Nanobody substitutions against a Salmonella enterica DUF4376 protein

A tryptophan on a short strand marked the site studied on this DUF4376 domain-containing protein from Salmonella enterica. Beside it lay a partly hydrophobic loop and a helix bearing both positive and negative charge. All structures and binding outcomes here were predicted by computation, and none was measured.

Target sequence: EIFADLKSGKYGEVKPFTVTPEMLTAAKAAKRAQINAWRDAQENGRTTCTYNGNTYDADKQSKYRLDDVIEAGGLPDGVKWTDARNNDIALSLSDLKALKKIMVVAMAIQGGKIHERQRRMKEDVDAMTDYKTVQNYIVGWGNTNGNG

Starting nanobody (VHH): EVQLLESGGGLVQPGGSLRLSCAASGRTLSIFDIGWFRQAPGKGREFVATISRRGDSTYYGDSVKGRFTISRDNSKNTAYLQMNSLRAEDTAVYYCAALNPFSKKIPDPGKYAYWGQGTQVTVSS

This is the structural model for those sequences.
């Protein structure tokens, strides 16, 4: 009874469960590109960690600086580390080593959350069979609190 | 434990050039962003330039931009300030200083933990 090409081809006012394979494929590719852009933005975003009541930046530049300072034997007397809230904190060599461990863990946890979320979104989109559903898919953390 | 020592100051005519050096001892300079400040008589310390610890970023005060170049050689534990096209208003005591790690307030002398003794630069005809 339903005629796929009656008046405006198969894409008229009726939204069939099978839009052309080409249209669905293109919509999925566009959505996956949005997911990749979201992932890249999250990976370039700021992550923090907490040590002894202070919040520190937890990113690659902070880790590299910590590695260098630890290798040099710690901060010289009077030199302080500026935390994420612009407080100047005296840190011993043992503090720096402890902070590094916490920082590395925080970075790894956040990276894992970002990876798993983008993978889940791509799996959701790949399993869709409805063009409109793909277009309306919301990229982001949603209600699954994945922020760090 | 970090000691900074400036050298290369002196008397020079307008339009001349000087190269200042900031040598560190005690600890490696490679963990610090390094800045230069200057202080003319009756004035506060003026920010001149800063170079990142790896040497890949530089920042200059407006009054010296285009005339001064900051550089560093971590293998020699030394930072440099090349001063070209010198003017009478460049006359000052020049200080090098080591910035607290991750400070974002580069022109603020209060964020620098170690300072050299200073070297006098006098530009006079």
């Amino acid at each position: 009874e339903i005629f796929a090409d009656l008046k405006s081809g198969k894409y008229g006012e009726v939204k069939p469960f099978t839009v052309t394979p080409e249209m669905l494929t293109a919509a999925k590719a566009a959505k996956r590109a949005q997911i990749n852009a979201w992932r890249d933005a999250q990976e370039n975003g700021r992550t923090t960690c907490t040590y002894n009541g202070n919040t520190y930046d937890a990113d690659k530049q902070s880790k590299y600086r910590l590695d260098d300072v630890i290798e040099a034997g710690g901060l010289p007397d009077g030199v302080k580390w500026t935390d994420a809230r612009n407080n100047d904190i005296a840190l011993s060599l043992s503090d720096l080593k402890a902070l590094k461990k916490i920082m590395v863990v925080a970075m790894a946890i956040q990276g894992g959350k970002i990876h798993e979320r983008q993978r889940r979104m791509k799996e959701d989109v790949d399993a869709m069979t409805d063009y409109k559903t793909v277009q309306n898919y919301i990229v982001g953390w949603g209600n699954t609190n994945g922020n760090g | 434990e970090v000691q900074l020592l400036e050298s290369g100051g002196g008397l020079v005519q307008p339009g001349g050039s000087l190269r200042l050096s900031c040598a560190a001892s005690g600890r490696t300079l490679s963990i610090f962003d390094i800045g230069w400040f200057r202080q003319a008589p009756g004035k506060g310390r003026e920010f001149v330039a800063t170079i990142s610890r790896r040497g890949d970023s530089t920042y200059y005060g407006d009054s010296v931009k285009g005339r001064f170049t900051i550089s560093r050689d971590n293998s020699k534990n030394t930072a440099y300030l090349q001063m070209n096209s010198l003017r009478a208003e460049d006359t000052a005591v020049y200080y090098c200083a080591a910035l607290n790690p991750f400070s974002k307030k580069i022109p603020d002398p209060g964020k620098y933990a170690y300072w050299g003794q200073g070297t006098q630069v006098t530009v006079s005809s």

Residues were numbered sequentially along each chain, not by an antibody scheme. In the starting model, the binder's CDR3 met the target tryptophan, Trp81, while CDR1 lay against target Pro76 and CDR2 faced Arg65 and Asp68 on the helix. Each round altered the parent sequence, meaning the best nanobody so far.

Round 1 tried Ala113→Trp in CDR3, and predicted affinity decreased. The alanine had rested against target Val79, whereas the variant could not be placed with confidence. An indole may have been too large for that space.

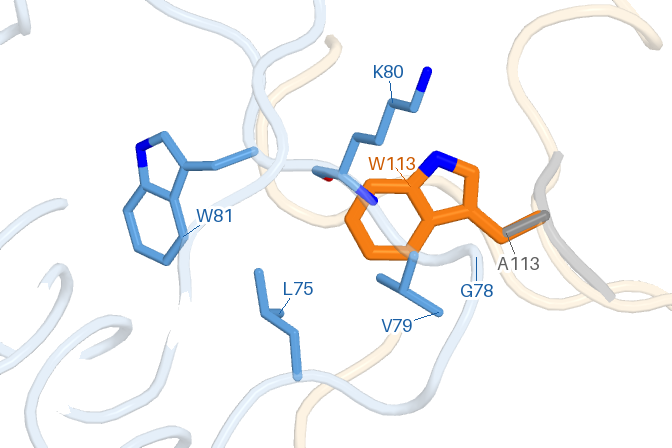
Ala113→Trp overlaid on the parent pose, with the old side chain gray, the new one orange and target residues, including Val79 and Lys80, blue. Only one of the repeated predictions is pictured each time, with dashes for its possible hydrogen bonds; some don't hold up in repeat predictions, and the text doesn't count them.

In round 2, Ile31→Arg in CDR1 scored below the parent sequence. Isoleucine had touched target Val69 and Pro76, a nonpolar patch probably ill suited to a charge. No reliable pose emerged for the arginine variant.

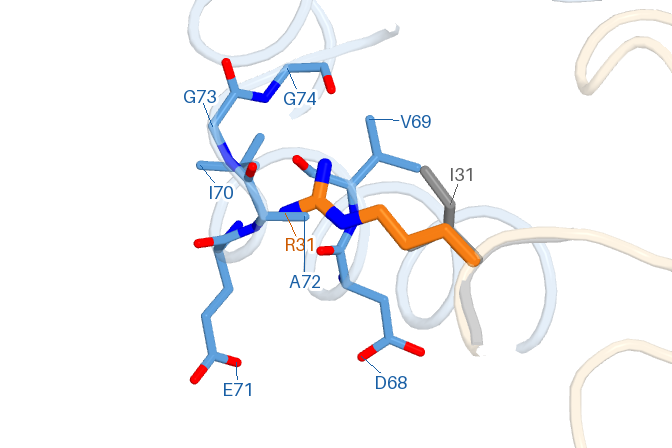
Ile31→Arg overlaid on the parent pose near target Asp68, Val69 and Ala72.

Round 3, Asp108→Asn/Ala113→Gly in CDR3, was expected to reduce affinity. Asp108 had made no consistent target contact, while glycine removed the methyl group that met target Val79. The resulting complex was uncertain, and the two effects could not be separated.

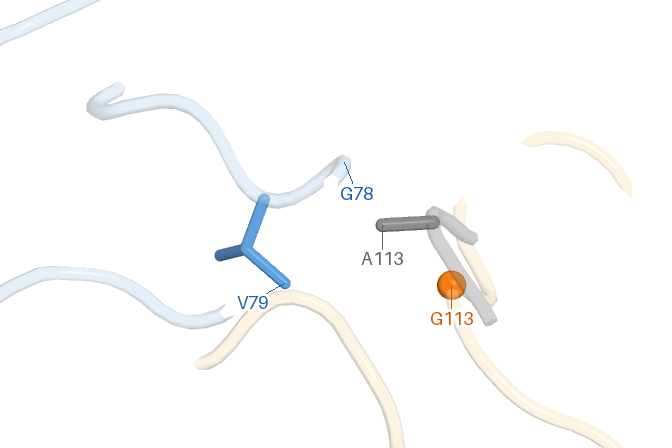
Ala113→Gly beside target Gly78 and Val79.

With Ile31→Met in round 4, predicted affinity decreased. Methionine kept the position hydrophobic but gave no dependable pose, suggesting that isoleucine's branched shape mattered against target Val69 and Pro76.

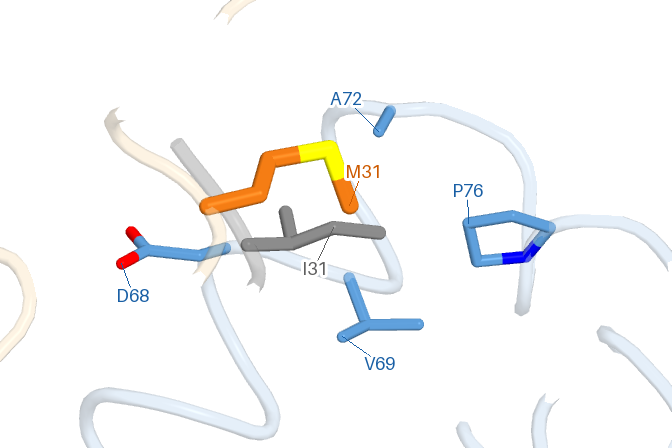
Ile31→Met among target Asp68, Val69, Ala72 and Pro76.

Round 5 combined Arg54→Leu/Ser103→Met and scored below the parent sequence. Leucine could not keep the CDR2 salt bridge to target Asp68, and the CDR3 serine had only grazed target Thr82. The lost charge was a plausible cause, though no trustworthy pose was available to check.

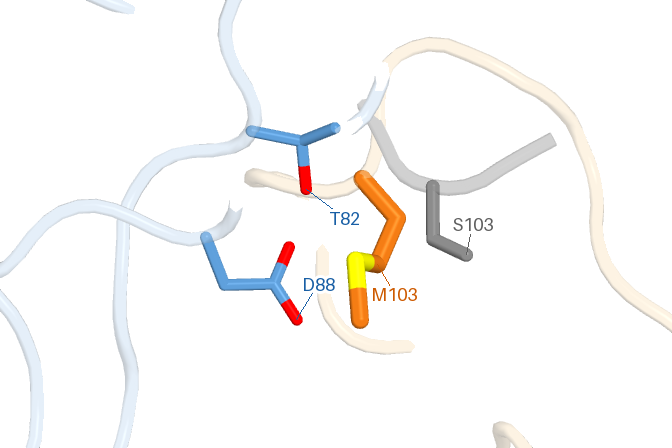
Ser103→Met near target Thr82 and Asp88.

Ile31→Phe/Ser103→Thr, in round 6, was expected to reduce affinity. It put a rigid ring where isoleucine had met target Val69 and Pro76, and added a methyl near target Thr82. The binder's placement was unresolved, so crowding remained a guess.

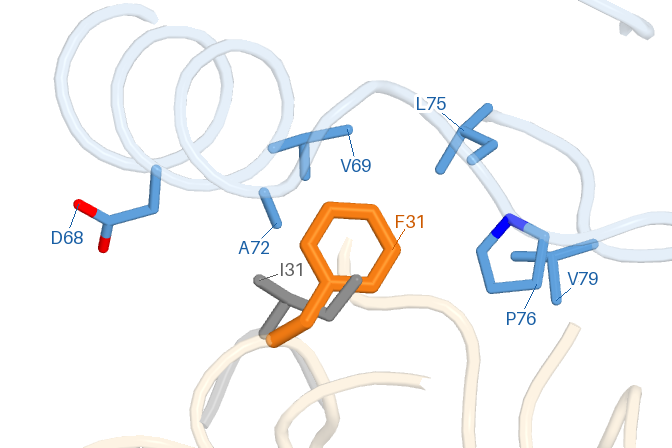
Ile31→Phe overlaid on the parent pose near target Val69, Leu75 and Pro76.

Round 7 made Ser103→Glu alone, and predicted affinity decreased. The light contact with target Thr82 gave way to an uncertain pose. A longer, acidic side chain may have fitted poorly beside a strand region that carried aspartates of its own.

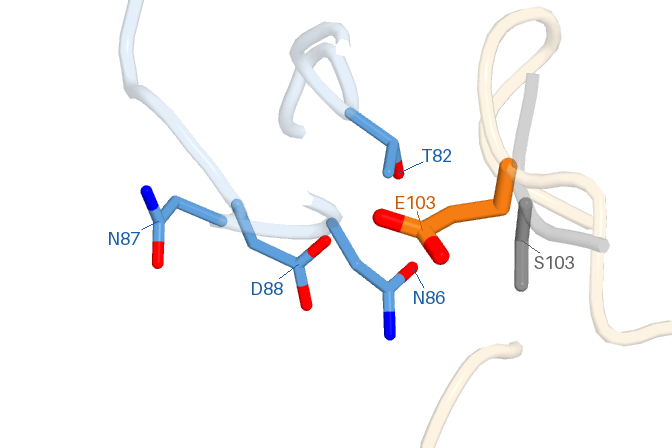
Ser103→Glu overlaid on the parent pose near target Thr82, Asn86 and Asp88.

In round 8, Thr28→Tyr/Ser103→Asp scored below the parent sequence, which was still the starting nanobody. Thr28 in CDR1 had just brushed target Ala72, as Ser103 had Thr82. Without a credible pose, the added bulk and added charge were equally possible causes.

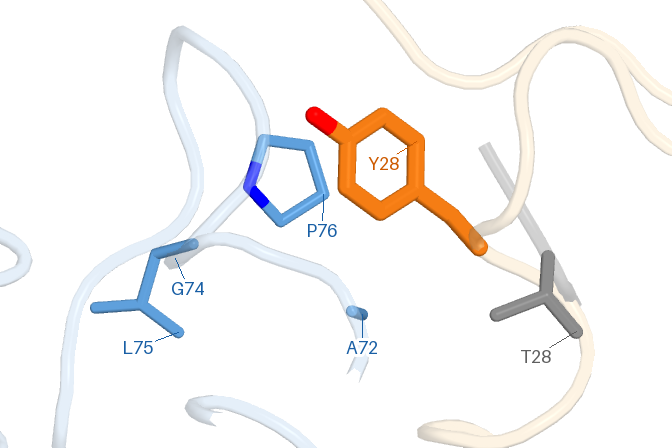
Thr28→Tyr near target Ala72, Gly74 and Pro76.

Round 9 introduced Ser30→Phe/Phe102→Gly, and predicted affinity increased greatly, making this the parent sequence. In CDR1, Phe30 reached target Asp68, where serine had made no lasting contact. In CDR3, Phe102 had lain against target Gln61, Ser62, Arg65 and Trp81, a surface that glycine hardly touched.

Nearby, binder Pro101 gained contact with target Leu75, Ser103 settled onto target Thr82, and Lys111 hydrogen-bonded to target Asn86. Binder Arg27 lost its hold on target Ala72, Gly74 and Pro76. Removing the ring may have let CDR3 sit closer to the strand, but neither substitution was tested alone.

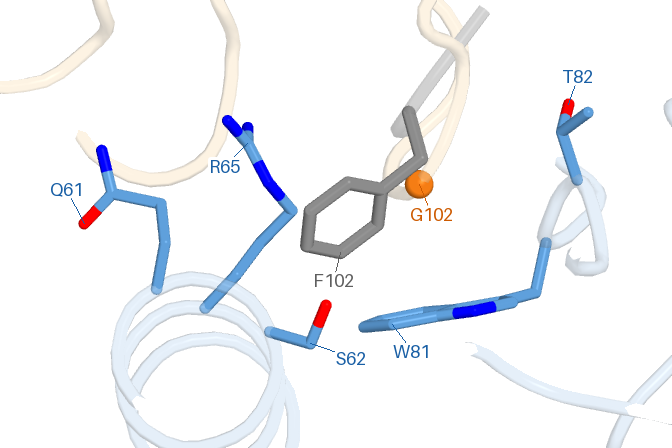
Phe102→Gly beside target Gln61, Ser62, Arg65, Trp81 and Thr82.

Round 10, Tyr114→Leu in CDR3, was expected to enhance affinity and was carried forward. Tyrosine had touched target Pro76 and Val79 and hydrogen-bonded to the Asp77 backbone, while leucine kept only Val79. The contacts alone did not explain the gain.

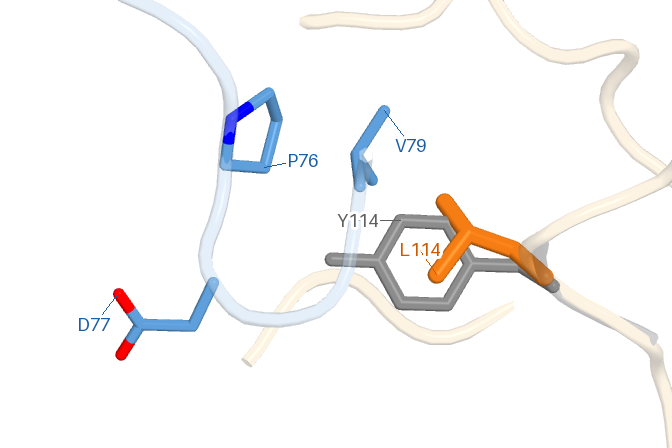
Tyr114→Leu near target Pro76, Asp77 and Val79.

In round 11, Pro101→Tyr scored far below the parent sequence. Proline had nestled among target Arg65, Leu75, Val79 and Trp81, with a backbone hydrogen bond to Thr82. Tyrosine kept most of this and added target Val69 and a backbone bond to Lys80, but binder Phe30 and Ile31 came away from target Asp68, and Val2 from target Pro76. The larger, less constrained residue probably shifted the binder.

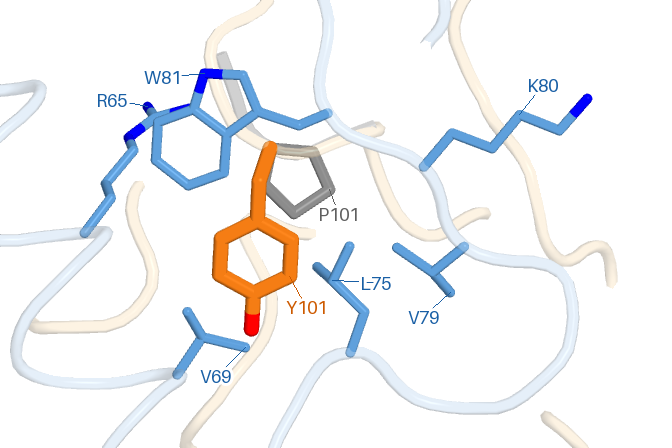
Pro101→Tyr among target Val69, Leu75, Val79 and Trp81.

Round 12 tried Arg54→Asn/Lys105→His, which left predicted affinity about unchanged and was not kept. Position 54 had no stable target contact in either model. In CDR3, histidine preserved the lysine's contact with target Asn86 and added a hydrogen bond, without evident benefit.

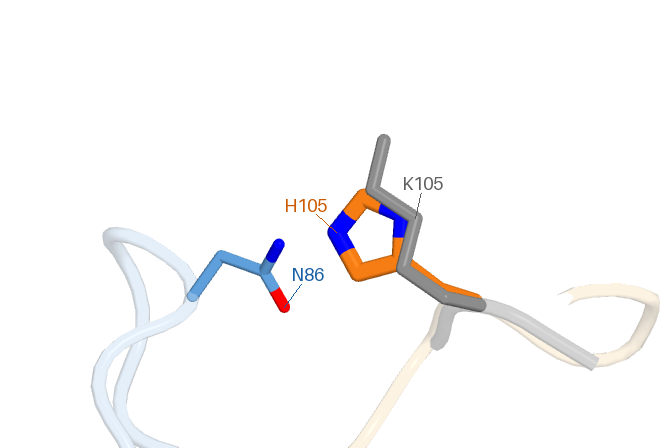
Lys105→His beside target Asn86.

Phe30→Trp/Arg53→Asp scored about level with the parent sequence in round 13 and was set aside. Either ring at position 30 lay against target Asp68 and Ala72. Binder Arg53 had paired with target Asp68 while sitting near the like-charged Arg65, and aspartate reversed that arrangement, so the electrostatic trade may have been even. The salt bridge from binder Lys104 to target Asp57 also disappeared.

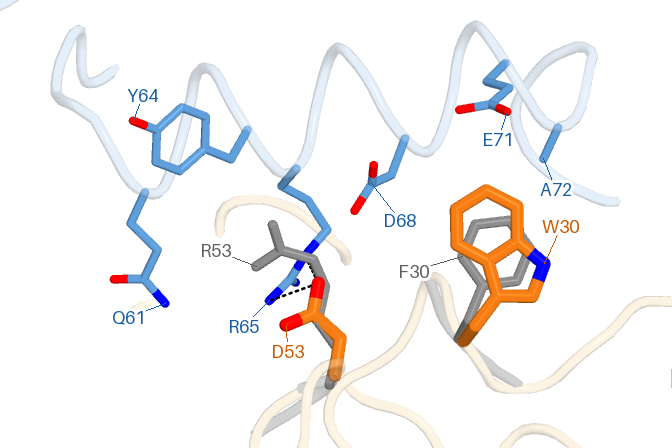
Phe30→Trp/Arg53→Asp near target Arg65, Asp68 and Ala72.

Round 14, Arg53→Ile/Gly102→Gln, was expected to make little difference to affinity, and the parent sequence stood. Isoleucine stayed against target Arg65, shedding both the repulsion and the Asp68 salt bridge. Glutamine hydrogen-bonded to target Ser62 and Arg65 and touched Trp81 and Thr82. Those gains may have been offset as binder Ile31 left target Pro76 and Lys111 lost its bond to target Asn86.

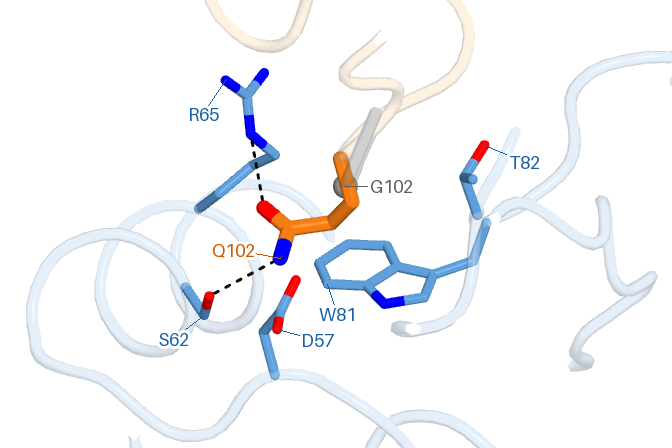
Gly102→Gln among target Ser62, Arg65, Trp81 and Thr82.

Round 15 made Phe32→Trp in CDR1, and predicted affinity decreased. Both rings met target Pro76 and Val79. However, neighboring binder Ile31 lost its packing against target Asp68, Val69 and Pro76 while gaining a backbone hydrogen bond to Arg65, suggesting that the bigger ring displaced it.

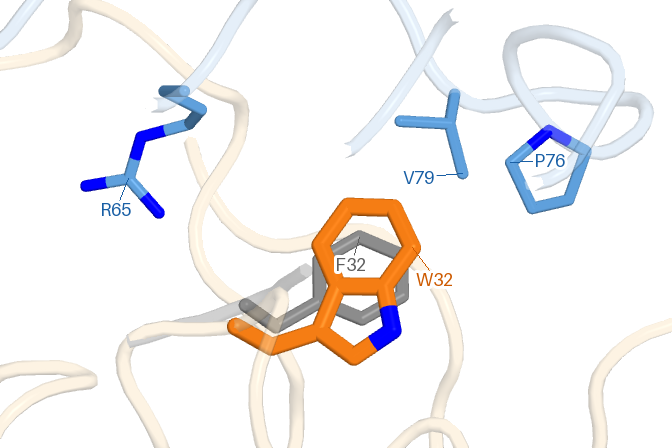
Phe32→Trp near target Arg65, Pro76 and Val79.

In round 16, Phe32→Leu/Lys104→Leu scored above the parent sequence and replaced it. Leu32 kept target Val79 but released Pro76, and Leu104 in CDR3 exchanged the salt bridge with target Asp57 for packing against Arg65. Binder Ser103 now hydrogen-bonded to Asp57, Asn100 bonded to the target Lys80 backbone, and Ile31 reached target Ala72. Either leucine could have helped its neighbors settle.

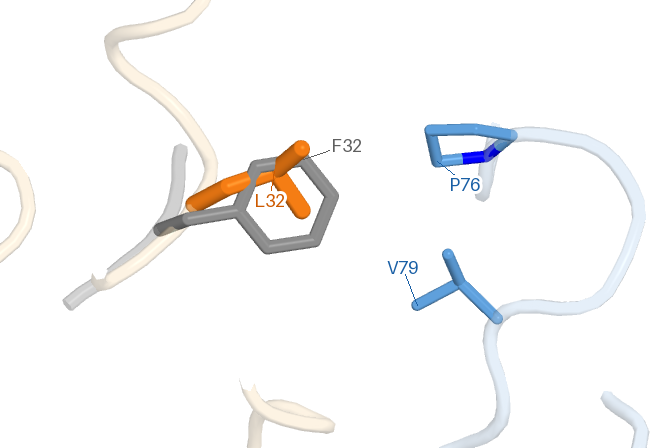
Phe32→Leu beside target Pro76 and Val79.

With Asn100→Tyr/Leu114→Ile in round 17, predicted affinity decreased sharply. Tyrosine traded the hydrogen bond to the target Lys80 backbone for one to Gly78 and spread over Val79, Lys80 and Asp88, while binder Lys111 lost its salt bridge to that aspartate. Isoleucine failed to keep the leucine's contact with Val79. Both CDR3 substitutions may have contributed.

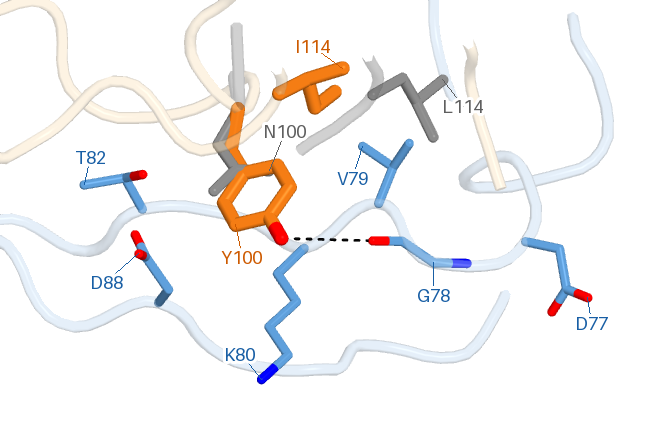
Asn100→Tyr/Leu114→Ile near target Gly78, Val79, Lys80 and Asp88.

Round 18, Gly102→Trp/Ser103→Arg, was expected to reduce affinity greatly. Tryptophan leaned on target Thr82, which glycine had only skimmed. Arginine formed a salt bridge with target Asp57 but approached the like-charged Arg46 and lost the serine's hydrogen bonds to the Thr82 and Asp83 backbone. Binder Asn100 also left target Lys80, so the combined bulk probably pried CDR3 from the strand.

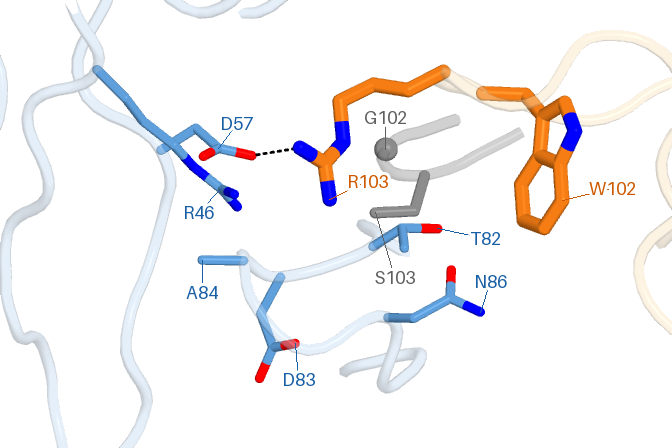
Gly102→Trp/Ser103→Arg near target Arg46, Asp57 and Thr82, with the parent binder overlaid on the new pose.

The best design came from round 16 and scored far above the start, carrying Ser30→Phe/Phe32→Leu/Phe102→Gly/Lys104→Leu/Tyr114→Leu.

Final nanobody: EVQLLESGGGLVQPGGSLRLSCAASGRTLFILDIGWFRQAPGKGREFVATISRRGDSTYYGDSVKGRFTISRDNSKNTAYLQMNSLRAEDTAVYYCAALNPGSLKIPDPGKYALWGQGTQVTVSS

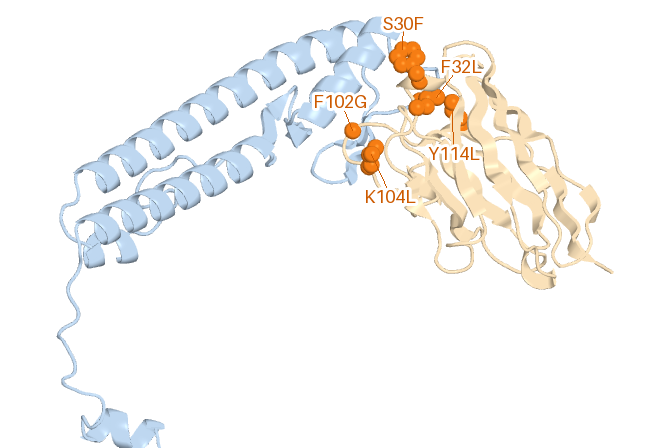
The whole final complex, with the target pale blue, the binder pale orange and side chains that differ from the start as orange spheres.

Overall, the predictions favored a CDR3 lying closely along the target's Trp81 strand. Binder Pro101 covered target Leu75, Val79 and Trp81, flanked by small polar residues, Asn100 and Ser103, that hydrogen-bonded to the target backbone. Binder Lys111 supplied a positive partner for target Asp88. Glycine at 102 and phenylalanine at 30 arrived together in the largest gain, although glutamine and tryptophan, respectively, were tolerated in paired substitutions.

Around that core, the models preferred modest aliphatic side chains: Ile31 against target Val69 and Pro76, Leu32, Ala113 and Leu114 around target Val79, and Leu104 against target Arg65. Binder Arg53 and Arg54 paired with target Asp68 but appeared replaceable in later rounds. The predictions argued against replacing Ile31, against large aromatics at 32, 101 or 113, and against glutamate at 103. On evidence from pairs only, they also disfavored tyrosine at 100, isoleucine at 114, tryptophan at 102 and other replacements of Ser103.